User: The target is a DUF3024 domain-containing protein from Planctomycetota: MDGSVDLHLTRIEAYIAEKGGGVVVRKVGGGYSLFRESSGRPVARFRPTGAGDAVEVKWWSHRERWDDIGDFGPIVLPLDRALAYLAEDPMGCFWH

The starting design is an 89-residue minibinder: MFYRLQAIGVDLYLLLDAMKDPEETLKEANKIYPVLARVAYKNVDESTADEMVSLFENVLKAIKKGDKKEAMEYFKKLKKVVMELKKQQ

Backbone model:
Amino acid sequence: MDGSVDLHLTRIEAYIAEKGGGVVVRKVGGGYSLFRESSGRPVARFRPTGAGDAVEVKWWSHRERWDDIGDFGPIVLPLDRALAYLAEDPMGCFWH
Amino acid sequence: MFYRLQAIGVDLYLLLDAMKDPEETLKEANKIYPVLARVAYKNVDESTADEMVSLFENVLKAIKKGDKKEAMEYFKKLKKVVMELKKQQ
Repeated sequence: MDGSVDLHLTRIEAYIAEKGGGVVVRKVGGGYSLFRESSGRPVARFRPTGAGDAVEVKWWSHRERWDDIGDFGPIVLPLDRALAYLAEDPMGCFWH
Repeated sequence: MFYRLQAIGVDLYLLLDAMKDPEETLKEANKIYPVLARVAYKNVDESTADEMVSLFENVLKAIKKGDKKEAMEYFKKLKKVVMELKKQQ
């Protein structure tokens, strides 16, 4: 039963409505997974760390699973920074 | 091999984006450089690997000058080379 405000989910949905149209977010396994609305294709996953609003950022890798986006361990960013990174997608990890 | 190069690129981008202290940034970038070189020369044709290494070296030079904009410009060229490898799959 959802009786409290989920601040991560609320912020992600606001971002999607403003800038990231064409995706939906679902709360899955303690994290938030984003999918292309048209195809259901996995785009990105944010997993809260419990330290403020920081999240681990993951992508749907060639291994068909959620993997870290970097080669040197988990990438942890404040949620707004993670959303900005998702939008910019400087290495083409998310928007195929 | 492409996906590892892509992930290395993420690390480099985030390092450049967060750059405040050129010396600390250069120290961290020098940890990434040999990994990129090894992966490139092991898995990509020599001329393309040479290009990638040369572009990374220009990123290092820009970091040393404290020129974040120039570092990002060379990073974007390096990204283009990496992304072109994916199109050739």

How does it sit on the target?

Reply: All the structures and binding outcomes here are computed, and none is measured. Binder helix 1 makes most of the interface. Its first turns meet target W59 and H62, its middle follows the target's I69 to F72 loop, and its far end reaches target R81, Y85 and E88. Binder helix 2 leans on target F72, while helix 4 covers target P90 and M91.

User: Binder K31, in helix 2, only grazes target F72. Does binding survive K31W intact?

Reply: Yes, predicted binding is about the same. The tryptophan also just brushes F72, so its ring apparently finds little to bury. The starting sequence remains the working design.

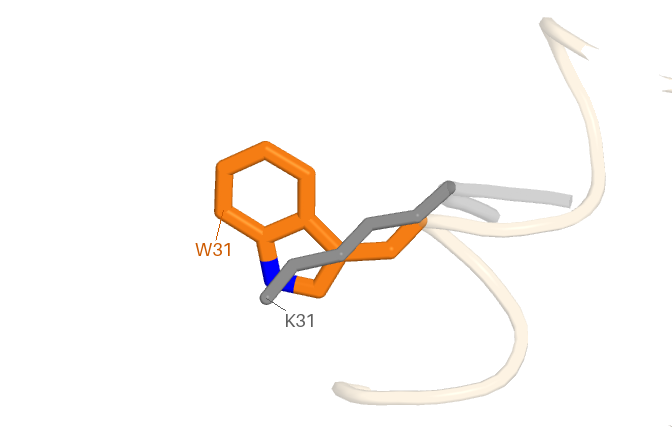
K31W, with the old side chain gray and the new one orange; target residues, blue in close-ups, are too distant to appear here. The close-ups each come from a single predicted structure, whose polar contacts are dashed; the text counts only contacts that most of the models share.

User: Binder R4 and D17 form salt bridges with target D71 and R81, I8 touches target D71, and F75 meets target M91. Following R4H, I8R, D17K and F75M, how does binding compare with the working design?

Reply: It is predicted to be far worse, and the variant has no reliable pose. Both salt bridges are probably lost, and D17K puts a positive charge near target R81, though no single edit can be blamed.

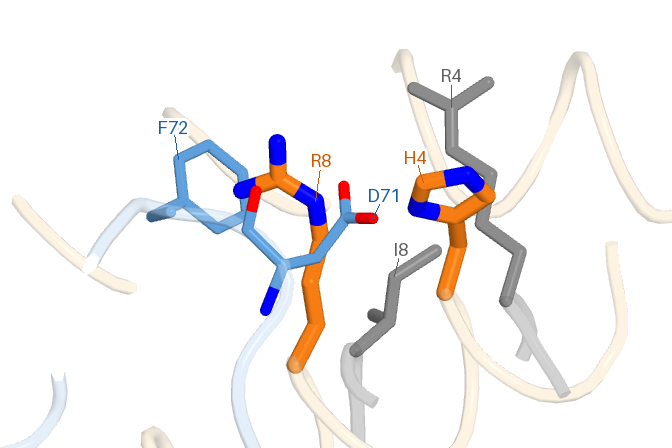
R4H and I8R, laid onto the working design's pose, beside target D71 and F72.

User: Binder A7 rests against target G70 and D71, and L14 against target I75 and Y85. What's the verdict on A7S and L14I, with D17S and F75L changing the partners of target R81 and M91?

Reply: Unfavourable, with weaker predicted binding. The pose is uncertain, but serine cannot keep the salt bridge, and both serine and isoleucine suit a helix less than the alanine and leucine they replace, which may contribute.

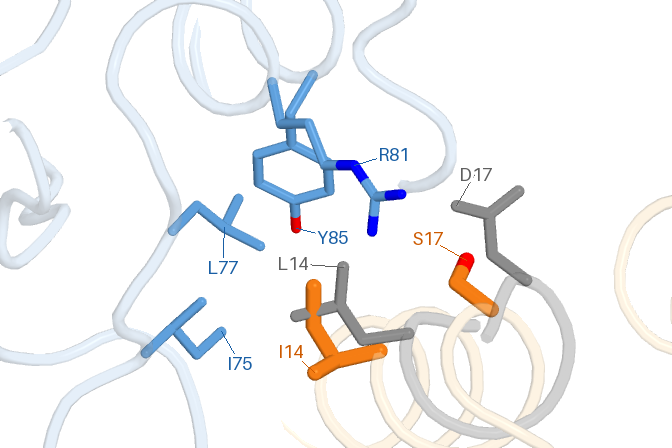
L14I and D17S near target I75, L77, R81 and Y85.

User: Binder Q6 touches target W59, M91 and C93 and hydrogen bonds to the M91 and G92 backbone. G9 skims target M91, Y13 meets target Y85, E88 and P90, and I32 meets target F72. How do Q6F, G9R, Y13W and I32L look for binding?

Reply: Poor; modelled binding deteriorates sharply, with no dependable placement. The new residues may be too bulky, and phenylalanine cannot supply glutamine's hydrogen bonds.

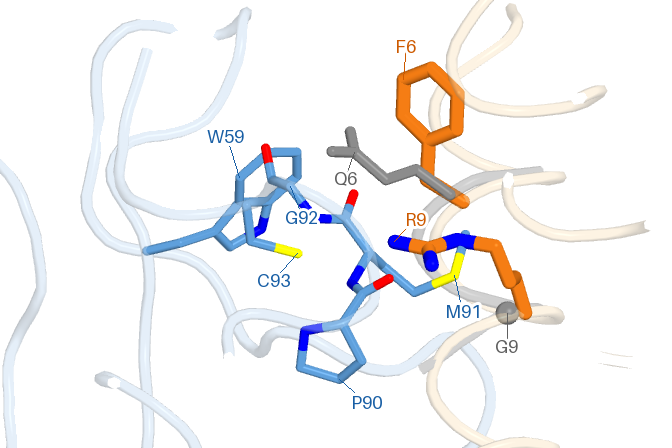
Q6F and G9R, laid onto the working design's pose, beside target W59, M91 and G92.

User: Does binding survive Q6R alone, replacing that glutamine between target W59 and the M91 loop?

Reply: Yes, and it is predicted to improve greatly. R6 still lies against target W59, M91 and C93, keeping the hydrogen bond to G92 but losing that to M91. Those contacts don't explain the gain. Possibly the positive charge favours the W59 ring or the acidic target surface. Q6R enters the working design.

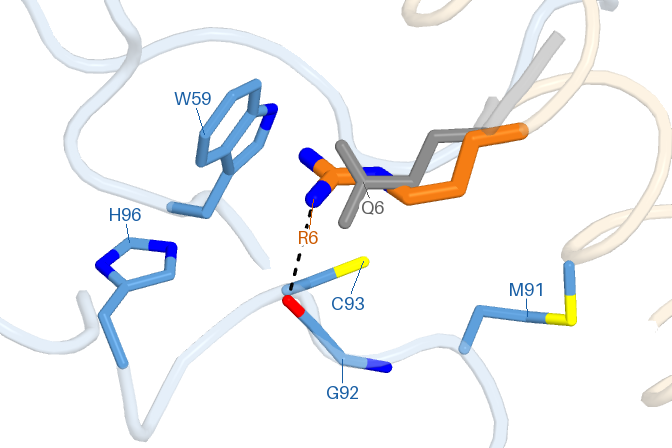
Q6R among target W59, M91, G92 and C93.

User: Binder D11 touches target G70 and F72 and hydrogen bonds to the D71 and F72 backbone. A18 grazes target R81, while V35 and F75 meet target F72 and M91. Following D11Q, A18G, V35N and F75V, how does the variant compare?

Reply: It is expected to bind far worse, and its pose is unresolved. Aspartate is well suited to accepting hydrogen bonds from a loop's backbone, and the longer, neutral glutamine may fit badly. The other edits could loosen the binder's helices and packing.

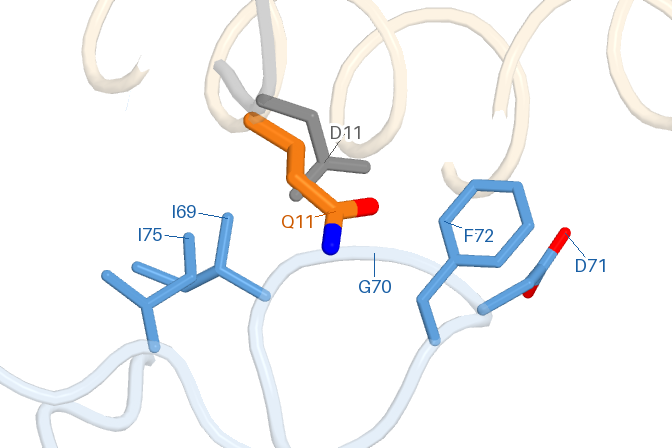
D11Q beside target G70, D71 and F72.

User: Binder L14 now nestles against target I75, L77 and Y85. What's the verdict on L14Y?

Reply: Unfavourable, with much weaker predicted binding from this edit alone. No trustworthy pose emerges, but this largely hydrophobic patch probably cannot accommodate tyrosine's larger ring and polar hydroxyl. Leucine stays.

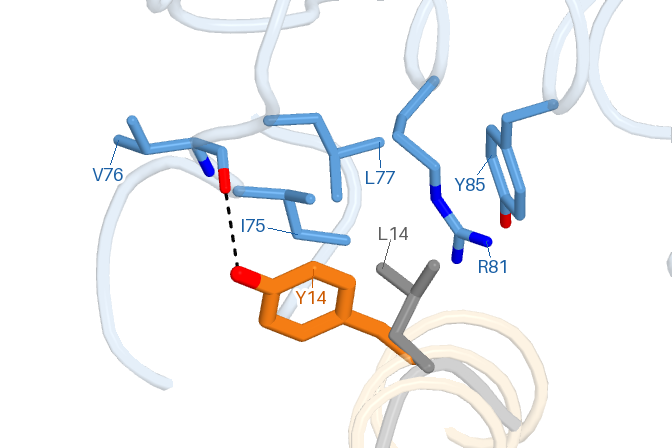
L14Y near target I75, L77 and Y85.

User: Binder V10 contacts target I69, G70 and M91. How does V10T look for binding?

Reply: Unremarkable, with computed binding essentially unchanged. Threonine keeps I69 and G70 and adds a hydrogen bond to the I69 backbone, but gives up M91. Gain and loss may cancel, and the working design keeps valine.

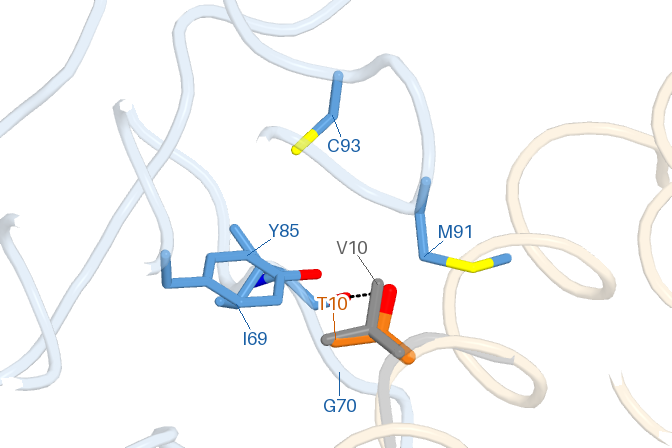
V10T beside target I69, G70 and M91.

User: Binder A7 sits against target G70 and D71. Does binding survive A7S by itself?

Reply: Yes, intact in the prediction. Serine keeps both contacts and hydrogen bonds to the target's I69 backbone, which perhaps only repays the cost of taking its hydroxyl out of water. The edit is not carried forward.

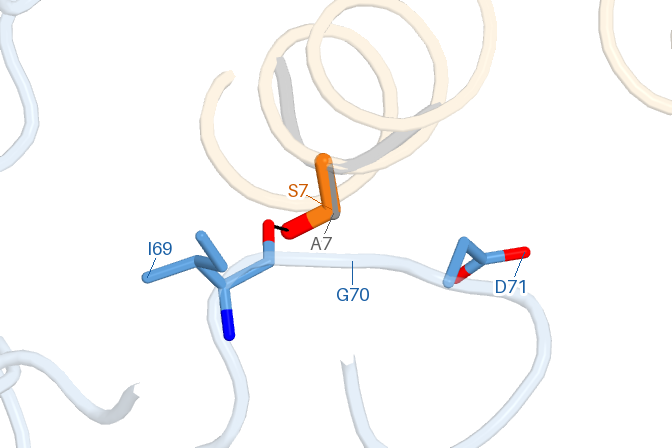
A7S beside target I69, G70 and D71.

User: Binder R4 pairs with target D71, and K31 brushes target F72. F75 and K79 touch target M91, with K79 also hydrogen bonding to the P90 backbone. Following R4Q, K31T, F75M and K79N, how does binding compare?

Reply: It is modelled as far worse than the working design's, without a settled pose. Losing the salt bridge while shortening the side chain that reaches P90 could release two separate parts of the interface.

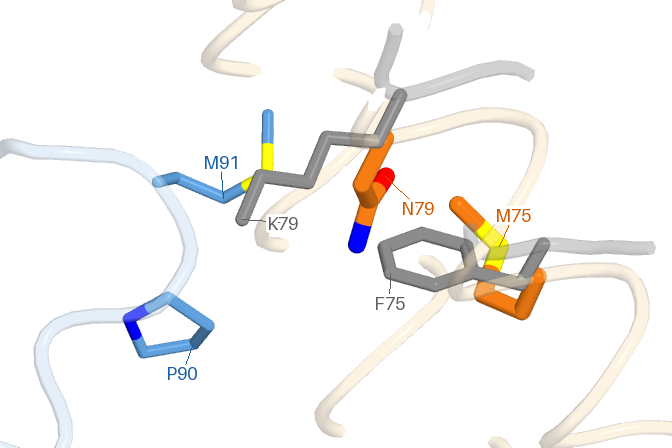
K79N and F75M beside target P90 and M91.

User: Binder G9 hardly reaches target M91, and V10 meets target I69, G70 and M91. D50 and A62, in helix 3, make no lasting target contact. What's the verdict on G9L, V10T, D50N and A62S?

Reply: Favourable: predicted binding improves. L9 now presses on target M91, and T10 touches target I69 and hydrogen bonds to its backbone. Binder M83 also picks up M91, while L14 loses target L77. Since V10T alone is neutral, better burial of M91 is a plausible reason, but G9L is not isolated. All four edits join the working design.

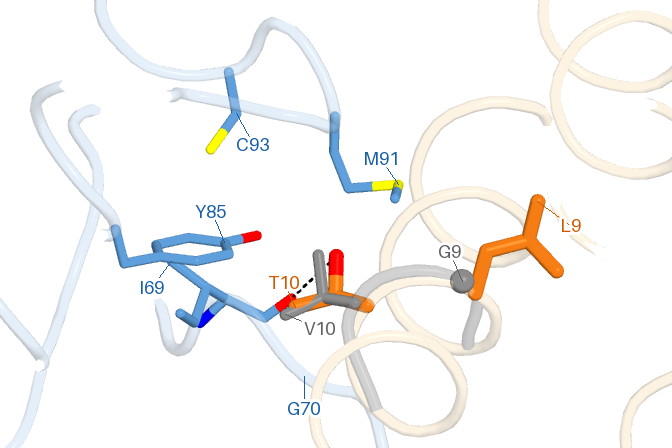
V10T and G9L near target I69, G70 and M91.

User: Binder Y3 lies on target W59 and H62, and R6 spans target W59 and the M91 loop. L14 meets target I75 and Y85, and D17 pairs with target R81. How do Y3L, R6L, L14W and D17E look?

Reply: Poor; expected binding falls steeply, and no clear pose remains. Leucine lacks R6's charge and hydrogen bond, and tryptophan may crowd the patch where tyrosine also fares badly.

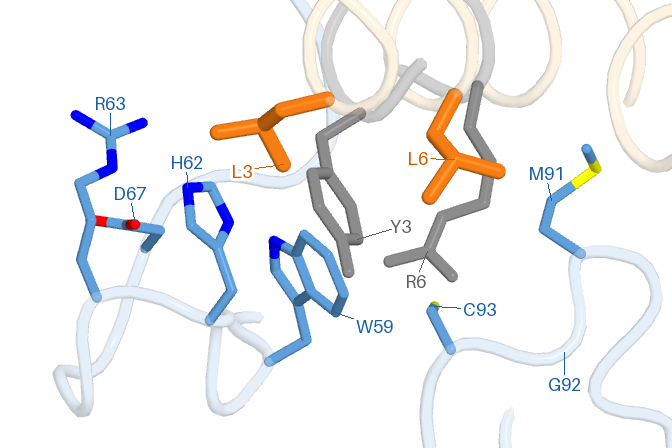
Y3L and R6L near target W59, H62, M91 and G92.

User: Binder Y13 touches target Y85 and P90 and hydrogen bonds to E88. I8, I32 and F75 meet target D71, F72 and M91 respectively. Does binding survive I8M, Y13W, I32L and F75L intact?

Reply: No, it is predicted to weaken greatly, leaving the placement uncertain. The edits broadly preserve hydrophobic character, so shape or the tyrosine hydroxyl may matter. Y13W and I32L also appear together in an earlier losing variant, so their effects can't be separated.

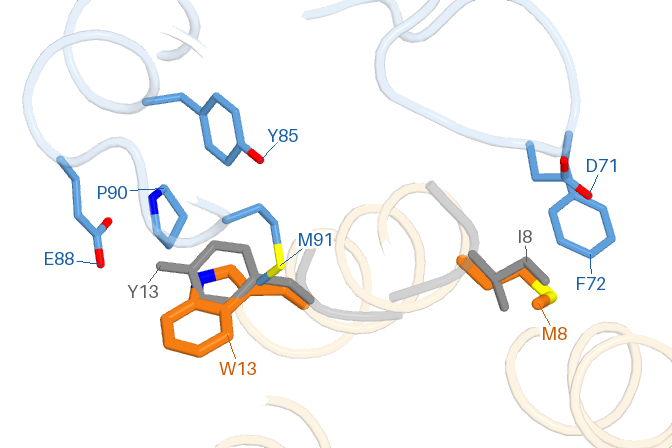
Y13W and I8M, laid onto the working design's pose, near target D71, Y85, E88 and P90.

User: Binder R6 touches target W59, M91 and C93 and bonds to G92, while T10 bonds to target I69. N50 and N58 have no stable target contact. Following R6Q, T10V, N50D and N58D, how does the variant compare?

Reply: It binds far worse in the prediction. Q6 keeps M91 and C93 but loses W59 and the G92 bond. V10 trades its hydrogen bond for contact with target G70 and M91, and binder F75 loses M91. Removing arginine is a likely contributor, given Q6R. The new aspartates gain no contacts, but their charge could also disfavour an acidic target.

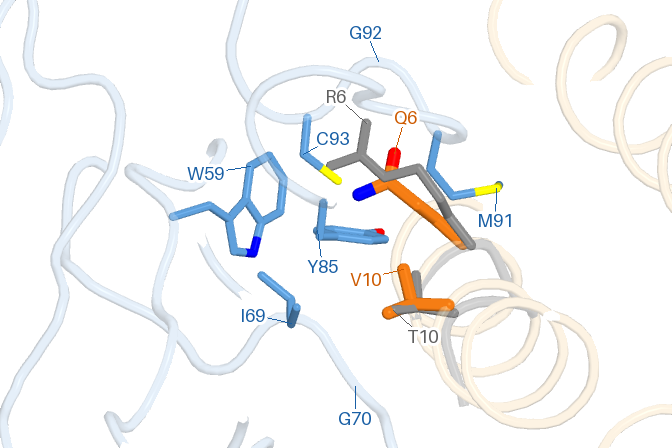
R6Q and T10V near target W59, I69, M91 and G92.

User: Binder Y3 covers target W59 and H62, I8 touches target D71, T10 bonds to target I69, and L14 meets target I75 and Y85. What's the verdict on Y3E, I8L, T10V and L14F?

Reply: Unfavourable, with far weaker computed binding. E3 keeps both neighbours, L8 adds target F72, F14 adds target L77, and V10 again swaps its hydrogen bond for packing. The contacts don't account for the drop, though glutamate is probably a poor substitute for a ring against W59.

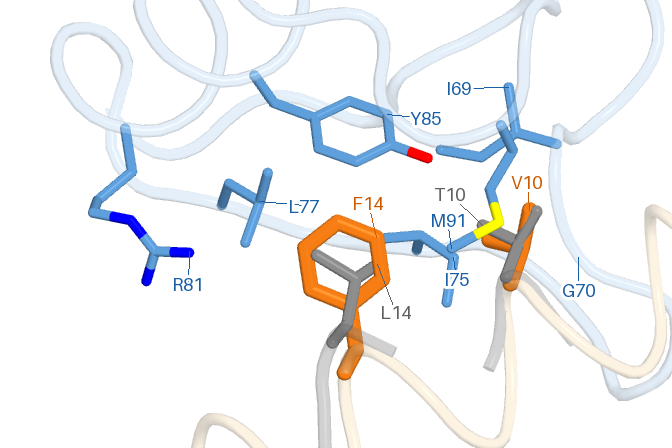
T10V and L14F near target I69, I75, L77 and Y85.

User: Binder R6 lies along target W59, M91 and C93 and bonds to G92. How does R6V look for binding?

Reply: Poor; predicted binding deteriorates. Valine retains only M91. It seems too short to reach W59 as well, and its side chain offers neither charge nor hydrogen bonds. Arginine stays.

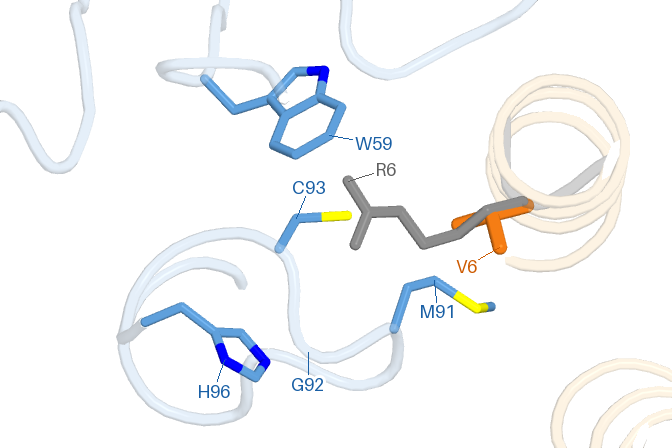
R6V among target W59, M91, G92 and C93.

User: Binder Y3 rests on target W59 and H62. T10, D11 and K79 hydrogen bond to the target backbone at I69, at D71 and F72, and at P90. Does binding survive Y3L, T10M, D11Y and K79V intact?

Reply: No, modelled binding weakens. L3 adds target H96, M10 spreads across target I69, Y85, P90, M91 and C93, Y11 meets target F72 and I75, and V79 keeps target M91. Those backbone bonds all disappear. Binder R4 also leaves target D71 for H62, and R6 loses target W59 to binder A7 while bonding to the M91 backbone. The added packing apparently cannot replace the polar interactions.

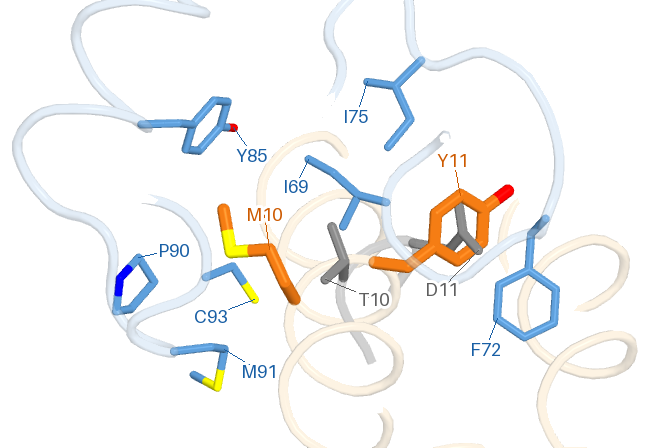
T10M and D11Y near target I69, F72, I75 and M91.

User: Binder T10 and K79 bond to target I69 and P90, A18 skims target R81, and V35 touches target F72. Following T10W, A18E, V35I and K79Y, how does binding compare?

Reply: It is expected to be far worse, with no convincing pose. Tryptophan may be too large for the space between the target loops, and both backbone bonds are probably lost, but the cause isn't isolated.

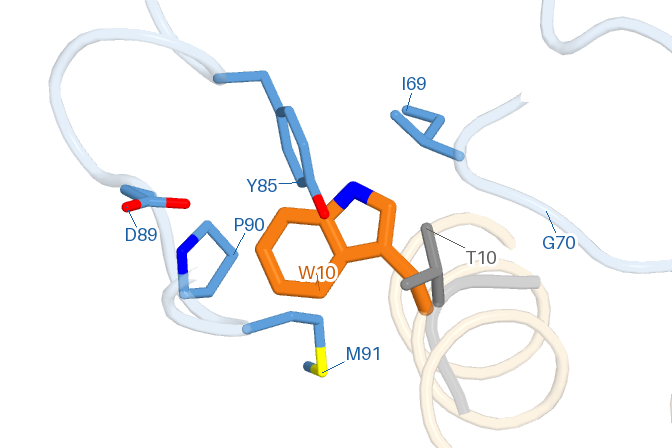
T10W, laid onto the working design's pose, among target I69, Y85, P90 and M91.

User: Binder Y3 meets target W59 and H62, R4 pairs with target D71, A7 touches target G70 and D71, and M83 touches target M91. What's the verdict on Y3E, R4N, A7H and M83W?

Reply: Unfavourable, with much weaker predicted binding. E3 loses H62, N4 has no lasting contact, and binder K79 loses its bond to target P90. H7 adds target I69 and W83 keeps M91, but that seems too little to offset the lost ring and salt bridge.

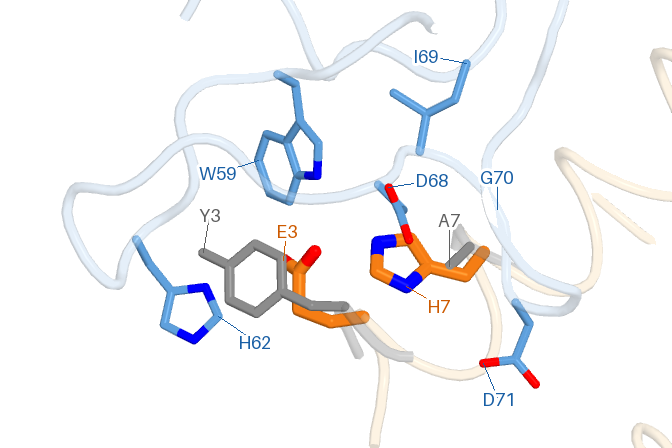
A7H and Y3E near target W59, H62, I69 and D71.

User: Which design is best overall?

Reply: The working design carrying Q6R, G9L, V10T, D50N and A62S is predicted to bind far better than the start, with a confidently modelled interface.

Its sequence is: MFYRLRAILTDLYLLLDAMKDPEETLKEANKIYPVLARVAYKNVDESTANEMVSLFENVLKSIKKGDKKEAMEYFKKLKKVVMELKKQQ

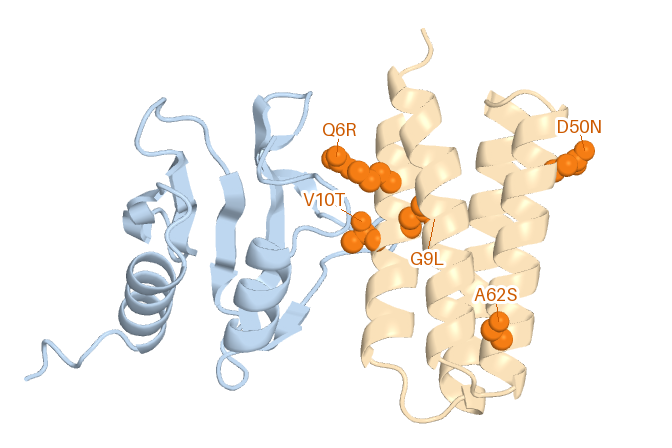
The final complex, with the target pale blue, the binder pale orange and side chains that differ from the start as orange spheres.

User: What does this target want from a binder?

Reply: The predictions favour a helix that hydrogen bonds to the target's loop backbones and packs against the hydrophobic residues nearby. The clearest preference is arginine at binder position 6, reaching target W59 and G92. Leucine suits position 14 far better than tyrosine. Small residues serve at 7 and 10, with alanine or serine at the first and valine or threonine at the second.

Other preferences rest on contacts and combined edits, so they are less certain. They include aromatic Y3 on target W59 and H62, Y13 bonding to target E88, D11 holding the D71 and F72 backbone, and R4 and D17 pairing with target D71 and R81. Binder L9, F75, K79 and M83 surround target M91, while I32 and V35 cover target F72.

The predictions argue against shortening R6, putting large rings at 10 or 14, and giving up the salt bridges or trading backbone bonds for bulk. Extra contacts alone do not reliably improve predicted binding.